# Designing a minibinder against cytochrome C

The target is cytochrome C from Hyphomicrobiales.

Target sequence: MATTAAQAISPAEQRGKTLALTYCAKCHAVDRHSESPLKIAPPFRTLHTRYPIDELGEALAEGIDTGHPTMPMFRFEPDQVNDLLAYLRTLE

Starting binder sequence: QSFISGAEMLEIARRVLRRYPDDAEVARRRIEIPMDLLGFDPEENPEAAAEIRRRLEELAARQ

Backbone model:
Amino acid sequence: MATTAAQAISPAEQRGKTLALTYCAKCHAVDRHSESPLKIAPPFRTLHTRYPIDELGEALAEGIDTGHPTMPMFRFEPDQVNDLLAYLRTLE
Amino acid sequence: QSFISGAEMLEIARRVLRRYPDDAEVARRRIEIPMDLLGFDPEENPEAAAEIRRRLEELAARQ
């Protein structure tokens, strides 16, 4: 299994997959084939057709500021963003 | 069935428009990405969807 680069993902890609499963999979399909649990939430494999992946990364690193004191800013650290994007690119 | 309410999405949009008052393309992306990621449903939130669209069109017209 680990003997072929085409069948093995990098450590960054594996960490990105784990982040997607941990934070996103409740609503989004994060694999190559499934449907999103939430109908309106686009599958991750389609996001690159909606906007450049780097712009998604900038938004996640900047954070989503809701303005509500009880709702935390949804933000990833730069290394987490890079790992998530590495995984997303494997789905293109 | 929406993960984020229309009021919450509207507030995100207002903050983005305040942060990027002169760049309609960046503002649009910074609003559209959260709509996708947080599961904003325009059919369940038609007033919020219309207001967001209107504000983005106004900003683009000023460009």
């Amino acid at each position: 299994m680990a003997t072929t680069a085409a069948q093995a993902i990098s450590p960054a890609e594996q960490r990105g997959k784990t982040l997607a499963l941990t934070y996103c999979a409740k609503c989004h399909a994060v694999d190559r084939h499934s449907e999103s649990p939430l109908k309106i939430a686009p599958p991750f494999r389609t996001l690159h057709t909606r906007y450049p992946i780097d712009e998604l990364g900038e938004a996640l690193a900047e954070g989503i500021d809701t303005g509500h004191p009880t709702m935390p800013m949804f933000r990833f650290e730069p290394d987490q963003v890079n790992d998530l994007l590495a995984y997303l690119r494997t789905l293109e | 069935q929406s993960f984020i309410s229309g009021a919450e999405m509207l507030e995100i949009a207002r903050r983005v428009l305040r942060r990027y008052p002169d760049d309609a393309e960046v503002a649009r992306r910074r609003i559209e990405i959260p709509m996708d990621l947080l599961g904003f449903d325009p059919e369940e939130n038609p007033e919020a969807a219309a207001e967001i669209r209107r504000r983005l069109e106004e900003l683009a017209a000023r460009q």

Every structure and binding outcome here is a computed prediction, with no measurement behind it.

## 1. Position 36

Problem: With the starting design as the reference, what does mutating the binder from D to F at position 36 do?

Solution: It is predicted to diminish binding greatly. Binder D36, in helix 2, forms a salt bridge with target R50 and a hydrogen bond with target Y51. Phenylalanine can make neither, which may be why no reliable complex emerges. The reference stays.

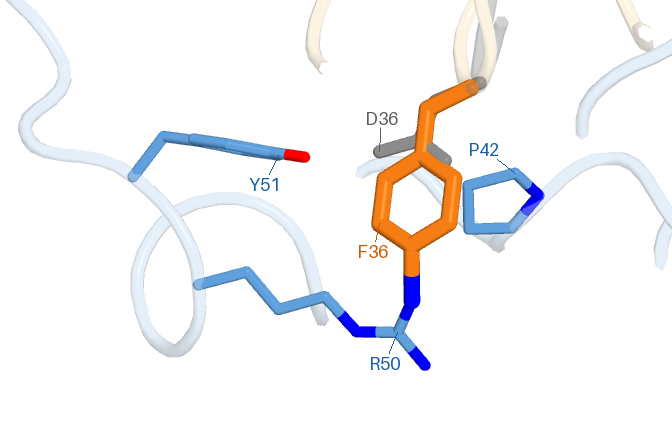
D to F at position 36, with the old side chain gray, the new one orange, and target P42, R50 and Y51 blue. In every panel, a dashed line is a polar contact in that particular model; the discussion ignores those that don't recur across predictions.

## 2. Positions 37 and 40

Problem: What about L to E at position 37 with F to A at position 40?

Solution: The pair comes out far behind in the prediction, with no trustworthy placement. Binder L37 rests against target L60 and makes a backbone hydrogen bond to target H28, while binder F40 only grazes the surface. A charge at that hydrophobic contact is the likelier cause, though neither mutation is tested alone.

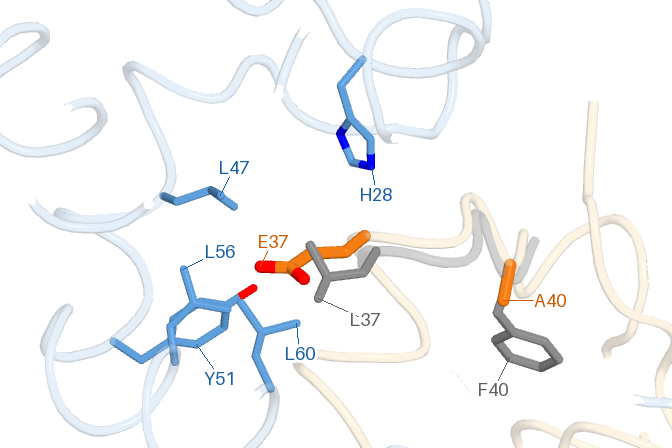
L to E at position 37 and F to A at position 40, overlaid on the reference pose, with target H28, L56 and L60.

## 3. Positions 33 and 36

Problem: How does I to V at position 33 fare alongside D to Y at position 36?

Solution: Predicted binding diminishes sharply, and the docking is uncertain. Binder I33 nestles against target Y51, L56 and A59. Valine offers less bulk there, and tyrosine gives up the charge that pairs with target R50; either could be responsible.

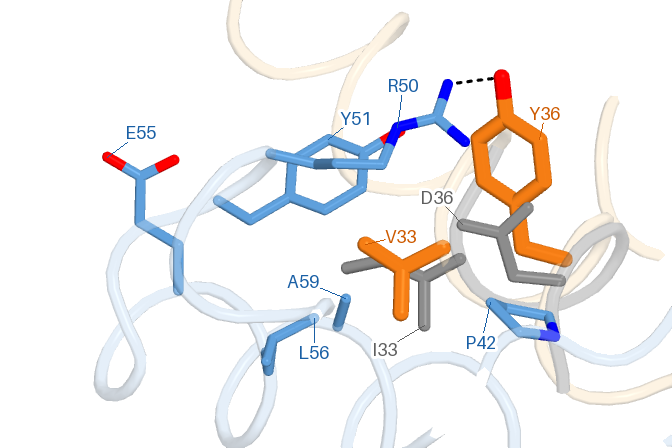
I to V at position 33 and D to Y at position 36, with target R50, Y51, L56 and A59.

## 4. Position 34

Problem: What follows from P to Y at position 34, within helix 2?

Solution: This variant comes out far ahead in the prediction and becomes the reference. Proline touches target I64; tyrosine keeps that contact, reaches target A59 and hydrogen-bonds to target E62. Binder E32, I33 and D41 gain contacts too. The ring probably fills open space, and removing proline may steady the helix.

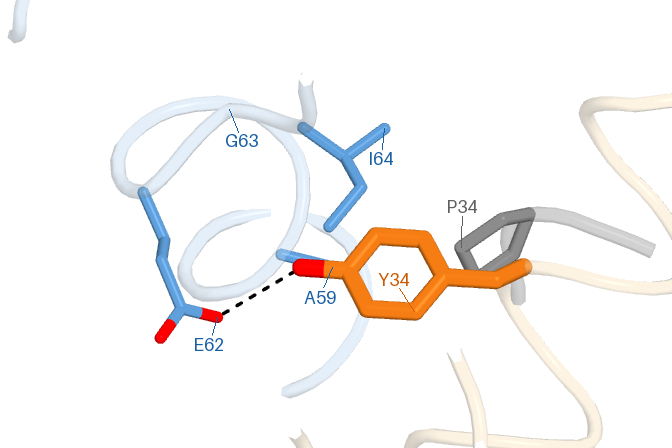
P to Y at position 34, with target A59, E62, G63 and I64.

## 5. Positions 12 and 30

Problem: Where do I to R at position 12 and R to V at position 30 lead?

Solution: Together they are predicted to diminish binding severely, leaving no dependable pose. Binder I12, in helix 1, lies against hydrophobic target I64, and binder R30 forms salt bridges with target E58 and E62. Both chemical matches are removed, so the blame cannot be divided.

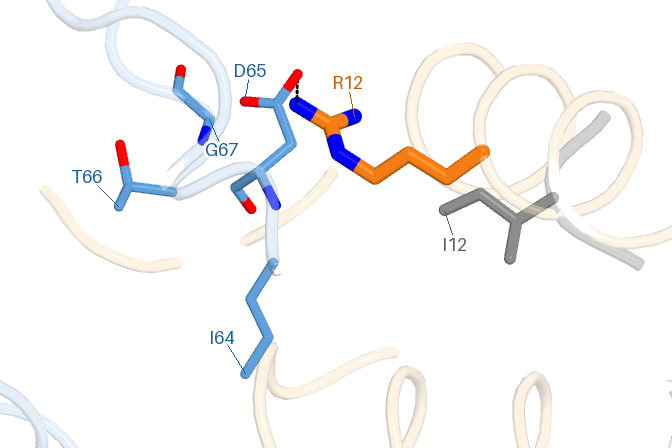
I to R at position 12, with target I64, D65 and T66.

## 6. Position 32

Problem: Does E to N at position 32 change anything?

Solution: The prediction is about level, so the reference keeps E32. Glutamate leans on target Y51, whereas the shorter asparagine hardly reaches it, suggesting that this contact contributes little.

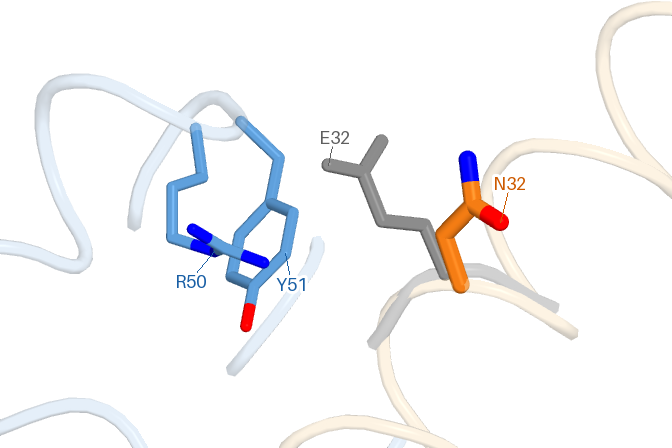
E to N at position 32, with target R50 and Y51.

## 7. Position 38

Problem: What happens with L to S at position 38, at the end of helix 2?

Solution: Predicted binding holds roughly steady, and leucine stays. It touches target T66 and M71, while serine meets target F74 instead. A large hydrophobic side chain seems optional here.

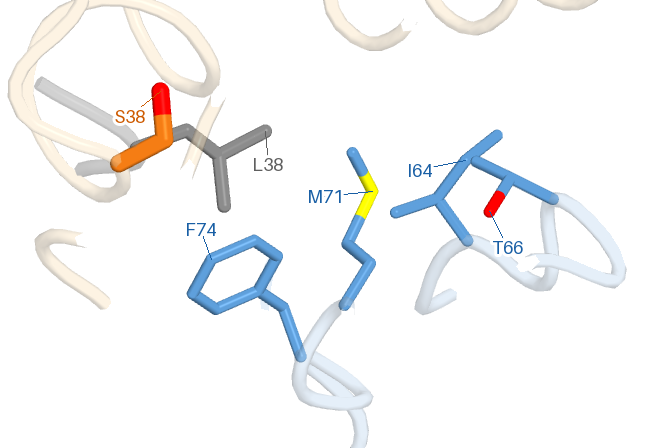
L to S at position 38, with target T66, M71 and F74.

## 8. Position 40

Problem: And F to L at position 40, in the loop after helix 2?

Solution: The prediction is essentially a tie, and the reference stands. Phenylalanine only brushes target I40, and leucine finds no lasting partner, so there is apparently little to lose.

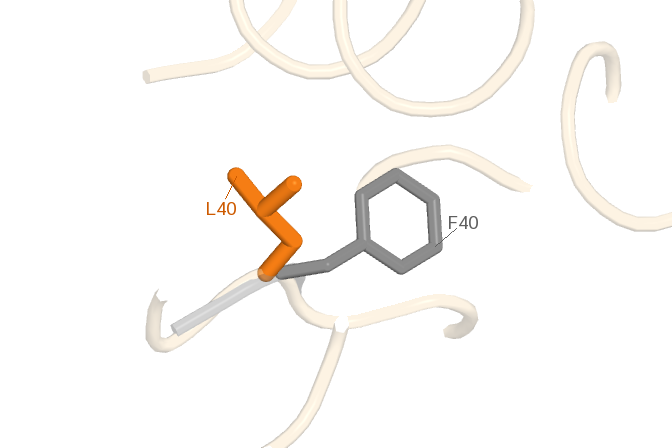
F to L at position 40, with no target residue near enough to draw.

## 9. Position 33

Problem: How does an exchange of isomers, I to L at position 33, turn out?

Solution: It comes out behind in the prediction. Both side chains touch target Y51, E55, L56 and A59, so their partners do not explain the loss. Nearby, binder L37 loses contact with target L56, hinting that different branching disturbs the local fit.

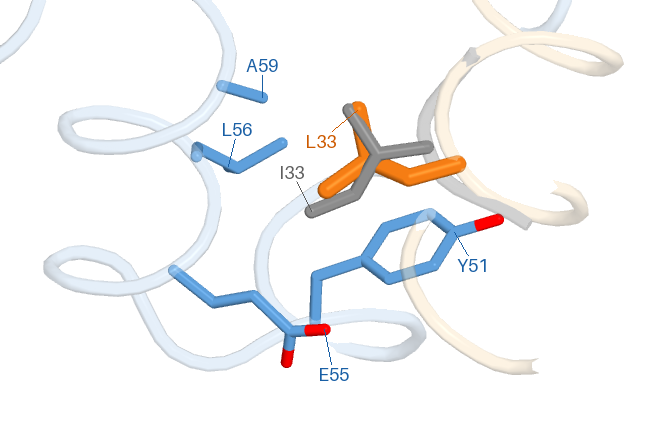
I to L at position 33, with target Y51, E55, L56 and A59.

## 10. Position 32

Problem: What does E to Y at position 32 bring?

Solution: There is no appreciable change in predicted binding, and the mutation is set aside. Tyrosine gives up glutamate's contact with target Y51 and settles on nothing else, again suggesting a tolerant position.

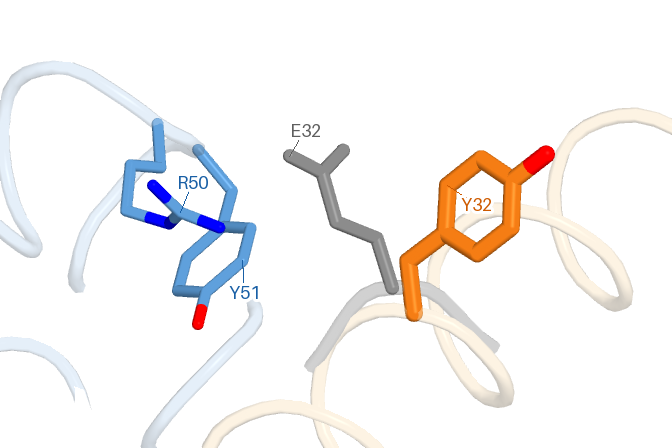
E to Y at position 32, with target R50 and Y51.

## 11. Positions 3 and 20

Problem: What comes of two loop mutations, F to P at position 3 and Y to H at position 20?

Solution: They are predicted to boost binding, and both enter the reference. Binder position 3 trades target H68 and M71 for target L38. Binder H20 touches and hydrogen-bonds to target E62, where Y20 has no stable contact in the previous reference. That bond plausibly helps, but neither mutation is isolated.

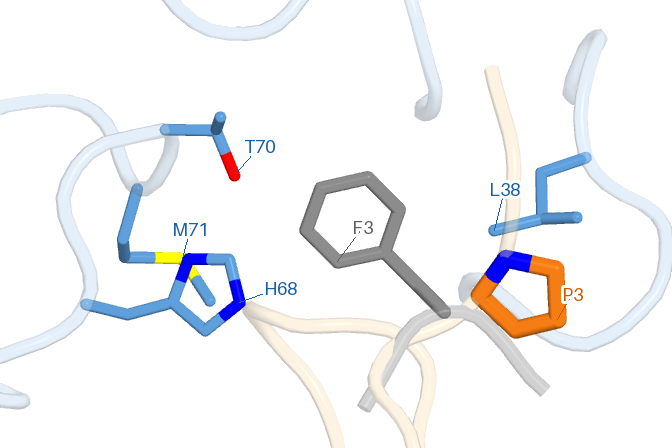
F to P at position 3, with target L38, H68 and M71.

## 12. Positions 3 and 33

Problem: What is the effect of P to M at position 3 plus I to V at position 33?

Solution: The variant falls far behind in the prediction. Methionine scarcely reaches target L38, valine loses target E55, and binder H20 loses its hydrogen bond to target E62. Valine may underfill its site, though the methionine could share the blame.

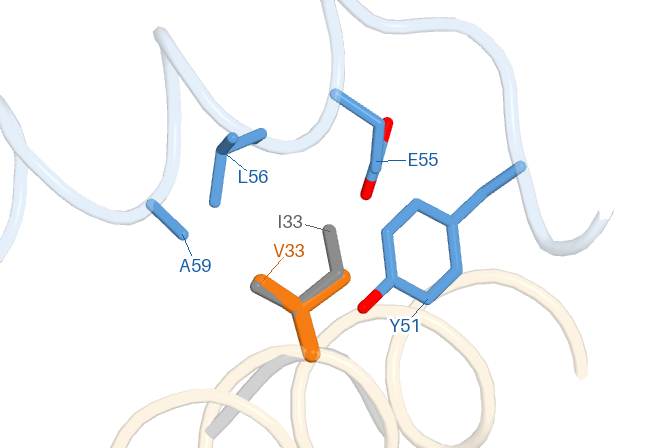
I to V at position 33, with target Y51, E55, L56 and A59.

## 13. Positions 15 and 36

Problem: How do R to E at position 15 and D to E at position 36 compare with the reference?

Solution: They greatly diminish predicted binding. Binder E15 loses arginine's hydrogen bond to the backbone of target D65 and puts negative charge near an acidic stretch. Binder E36 still bonds to target R50 and Y51, but its extra length may shift helix 2: binder R29 and Y34 each lose an interaction. Either mutation could matter.

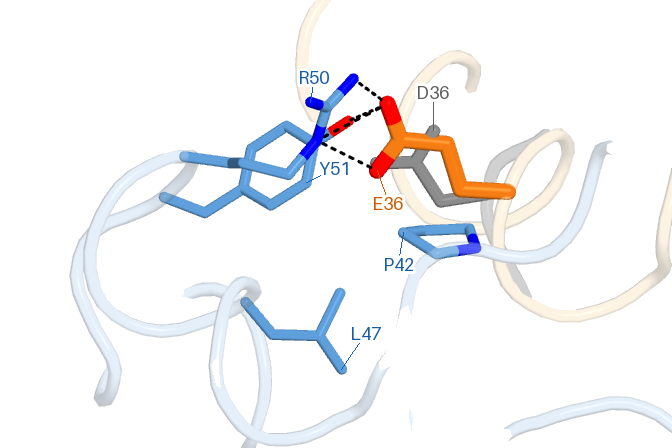
D to E at position 36, with target P42, R50 and Y51.

## 14. Position 39

Problem: What if the loop after helix 2 takes G to S at position 39?

Solution: Serine comes out behind in the prediction. It makes firmer contact with target I40 than glycine does, yet binder Y34 loses a hydrogen bond to the backbone of target G63. Perhaps glycine permits a turn that serine strains.

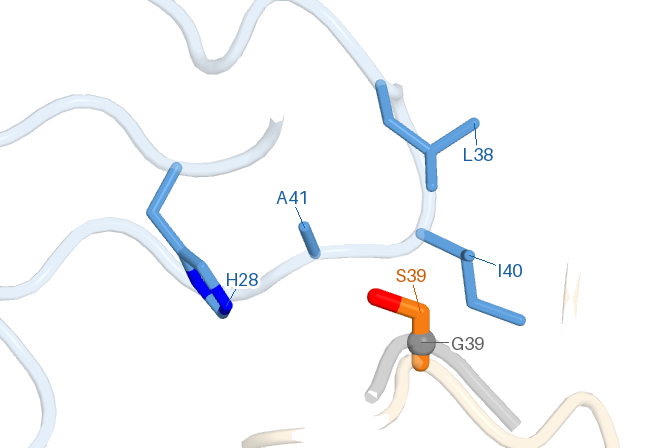
G to S at position 39, with target L38, I40 and A41.

## 15. Positions 29 and 33

Problem: What results from R to F at position 29 with I to H at position 33?

Solution: Predicted binding diminishes steeply, and no convincing complex forms. Phenylalanine cannot replace the salt bridge from binder R29 to target E55, and histidine brings polarity toward target L56 and A59. Both are plausible costs.

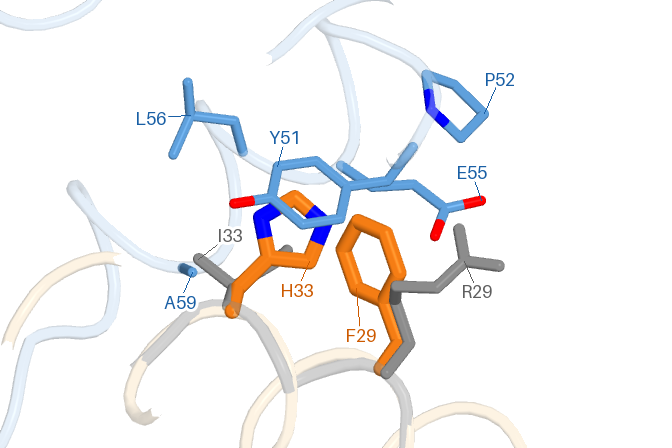
R to F at position 29 and I to H at position 33, overlaid on the reference pose, with target Y51, E55, L56 and A59.

## 16. Position 30

Problem: How does R to F at position 30 perform?

Solution: It is predicted to diminish binding. The ring lies against target E58, A59 and E62, but arginine's salt bridges to the glutamates vanish. Covering this acidic patch seems a poor substitute for pairing with its charges.

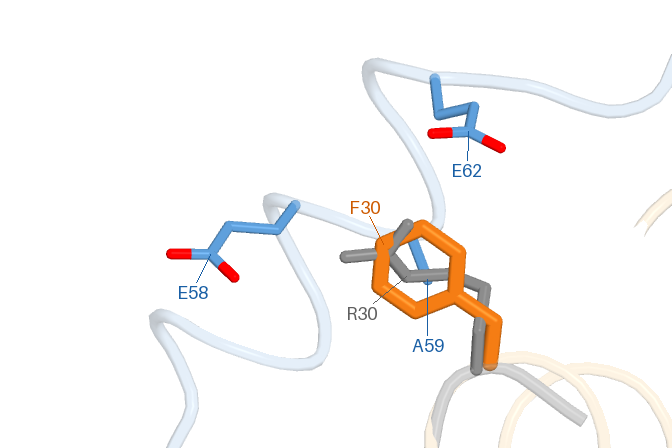
R to F at position 30, with target E58, A59 and E62.

## 17. Position 36

Problem: What about D to P at position 36?

Solution: Proline lands far behind in the prediction. It still touches target P42 but loses the salt bridge to target R50 and the hydrogen bond to target Y51. It may also distort helix 2, since binder R29 and E32 lose touch with that tyrosine.

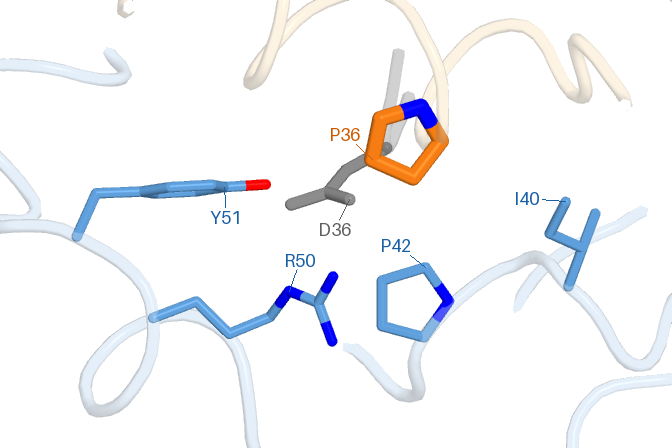
D to P at position 36, with target P42, R50 and Y51.

## 18. Position 15

Problem: What does R to A at position 15, in helix 1, do?

Solution: Predicted binding is about the same, and arginine stays. Alanine touches target I64 in place of T66 and drops the hydrogen bond to the backbone of target D65. That bond looks dispensable, so its loss alone is unlikely to explain variant 13.

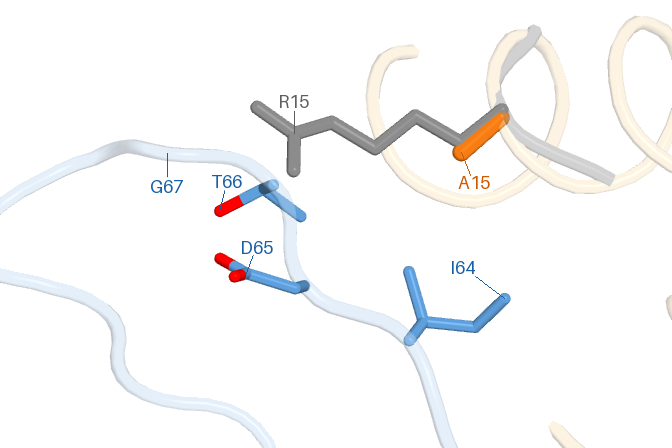
R to A at position 15, with target I64, D65 and T66.

## 19. Position 25

Problem: Where does E to R at position 25, early in helix 2, leave the design?

Solution: It comes out ahead in the prediction and becomes the reference. Glutamate has no consistent partner, whereas arginine forms a salt bridge with target E55. Reversing the charge probably turns repulsion into attraction.

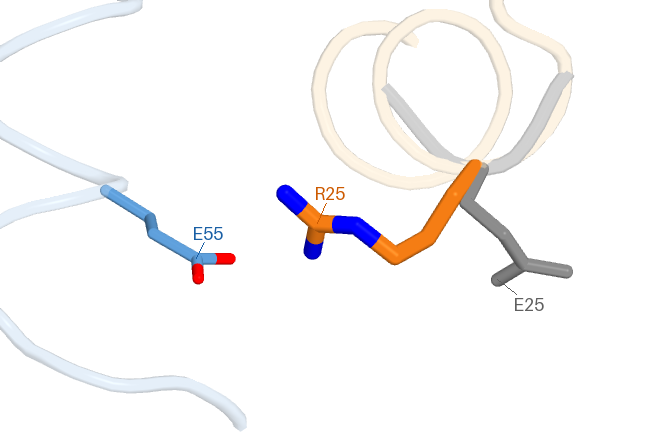
E to R at position 25, with target E55.

## What the predictions favor

The best design is variant 19, far ahead of the start in the prediction. It carries F to P at position 3, Y to H at position 20, E to R at position 25 and P to Y at position 34.

Final binder sequence: QSPISGAEMLEIARRVLRRHPDDARVARRRIEIYMDLLGFDPEENPEAAAEIRRRLEELAARQ

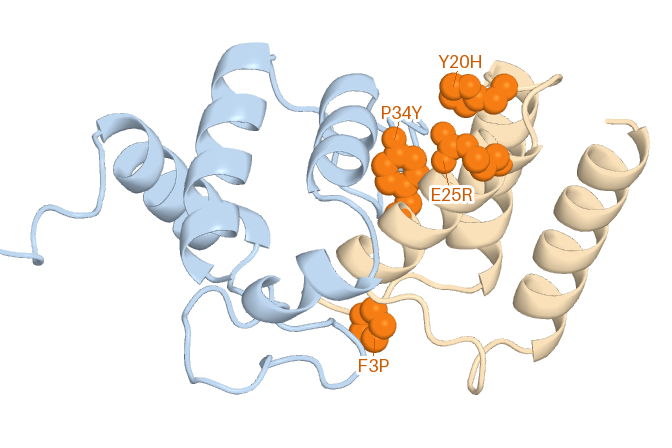
The whole final complex, with the target pale blue, the binder pale orange and side chains that differ from the start as orange spheres.

The predictions favor an interface centered on binder helix 2. Its hydrophobic core is I33, against target Y51, L56 and A59; Y34, against target A59, I64 and F74; and L37, against target L56 and F74. Tyrosine at position 34 gives the largest predicted boost, and in the final model it also hydrogen-bonds to the target backbone at A59 and G63.

Around that core, the predictions favor complementary charges: a short aspartate at binder position 36 for target R50 and Y51, and arginines at binder positions 25 and 30 for target E55, E58 and E62. Support for binder P3, I12, H20, R29 and L37 is less direct, coming only from paired mutations.

Binder positions 32, 38 and 40 tolerate the single mutations tried, and position 15 accepts alanine. The predictions argue against replacing binder D36 or I33, even with close relatives, against proline at positions 34 and 36 or serine at position 39, and against removing the positive charge that helix 2 presents to the target's glutamates.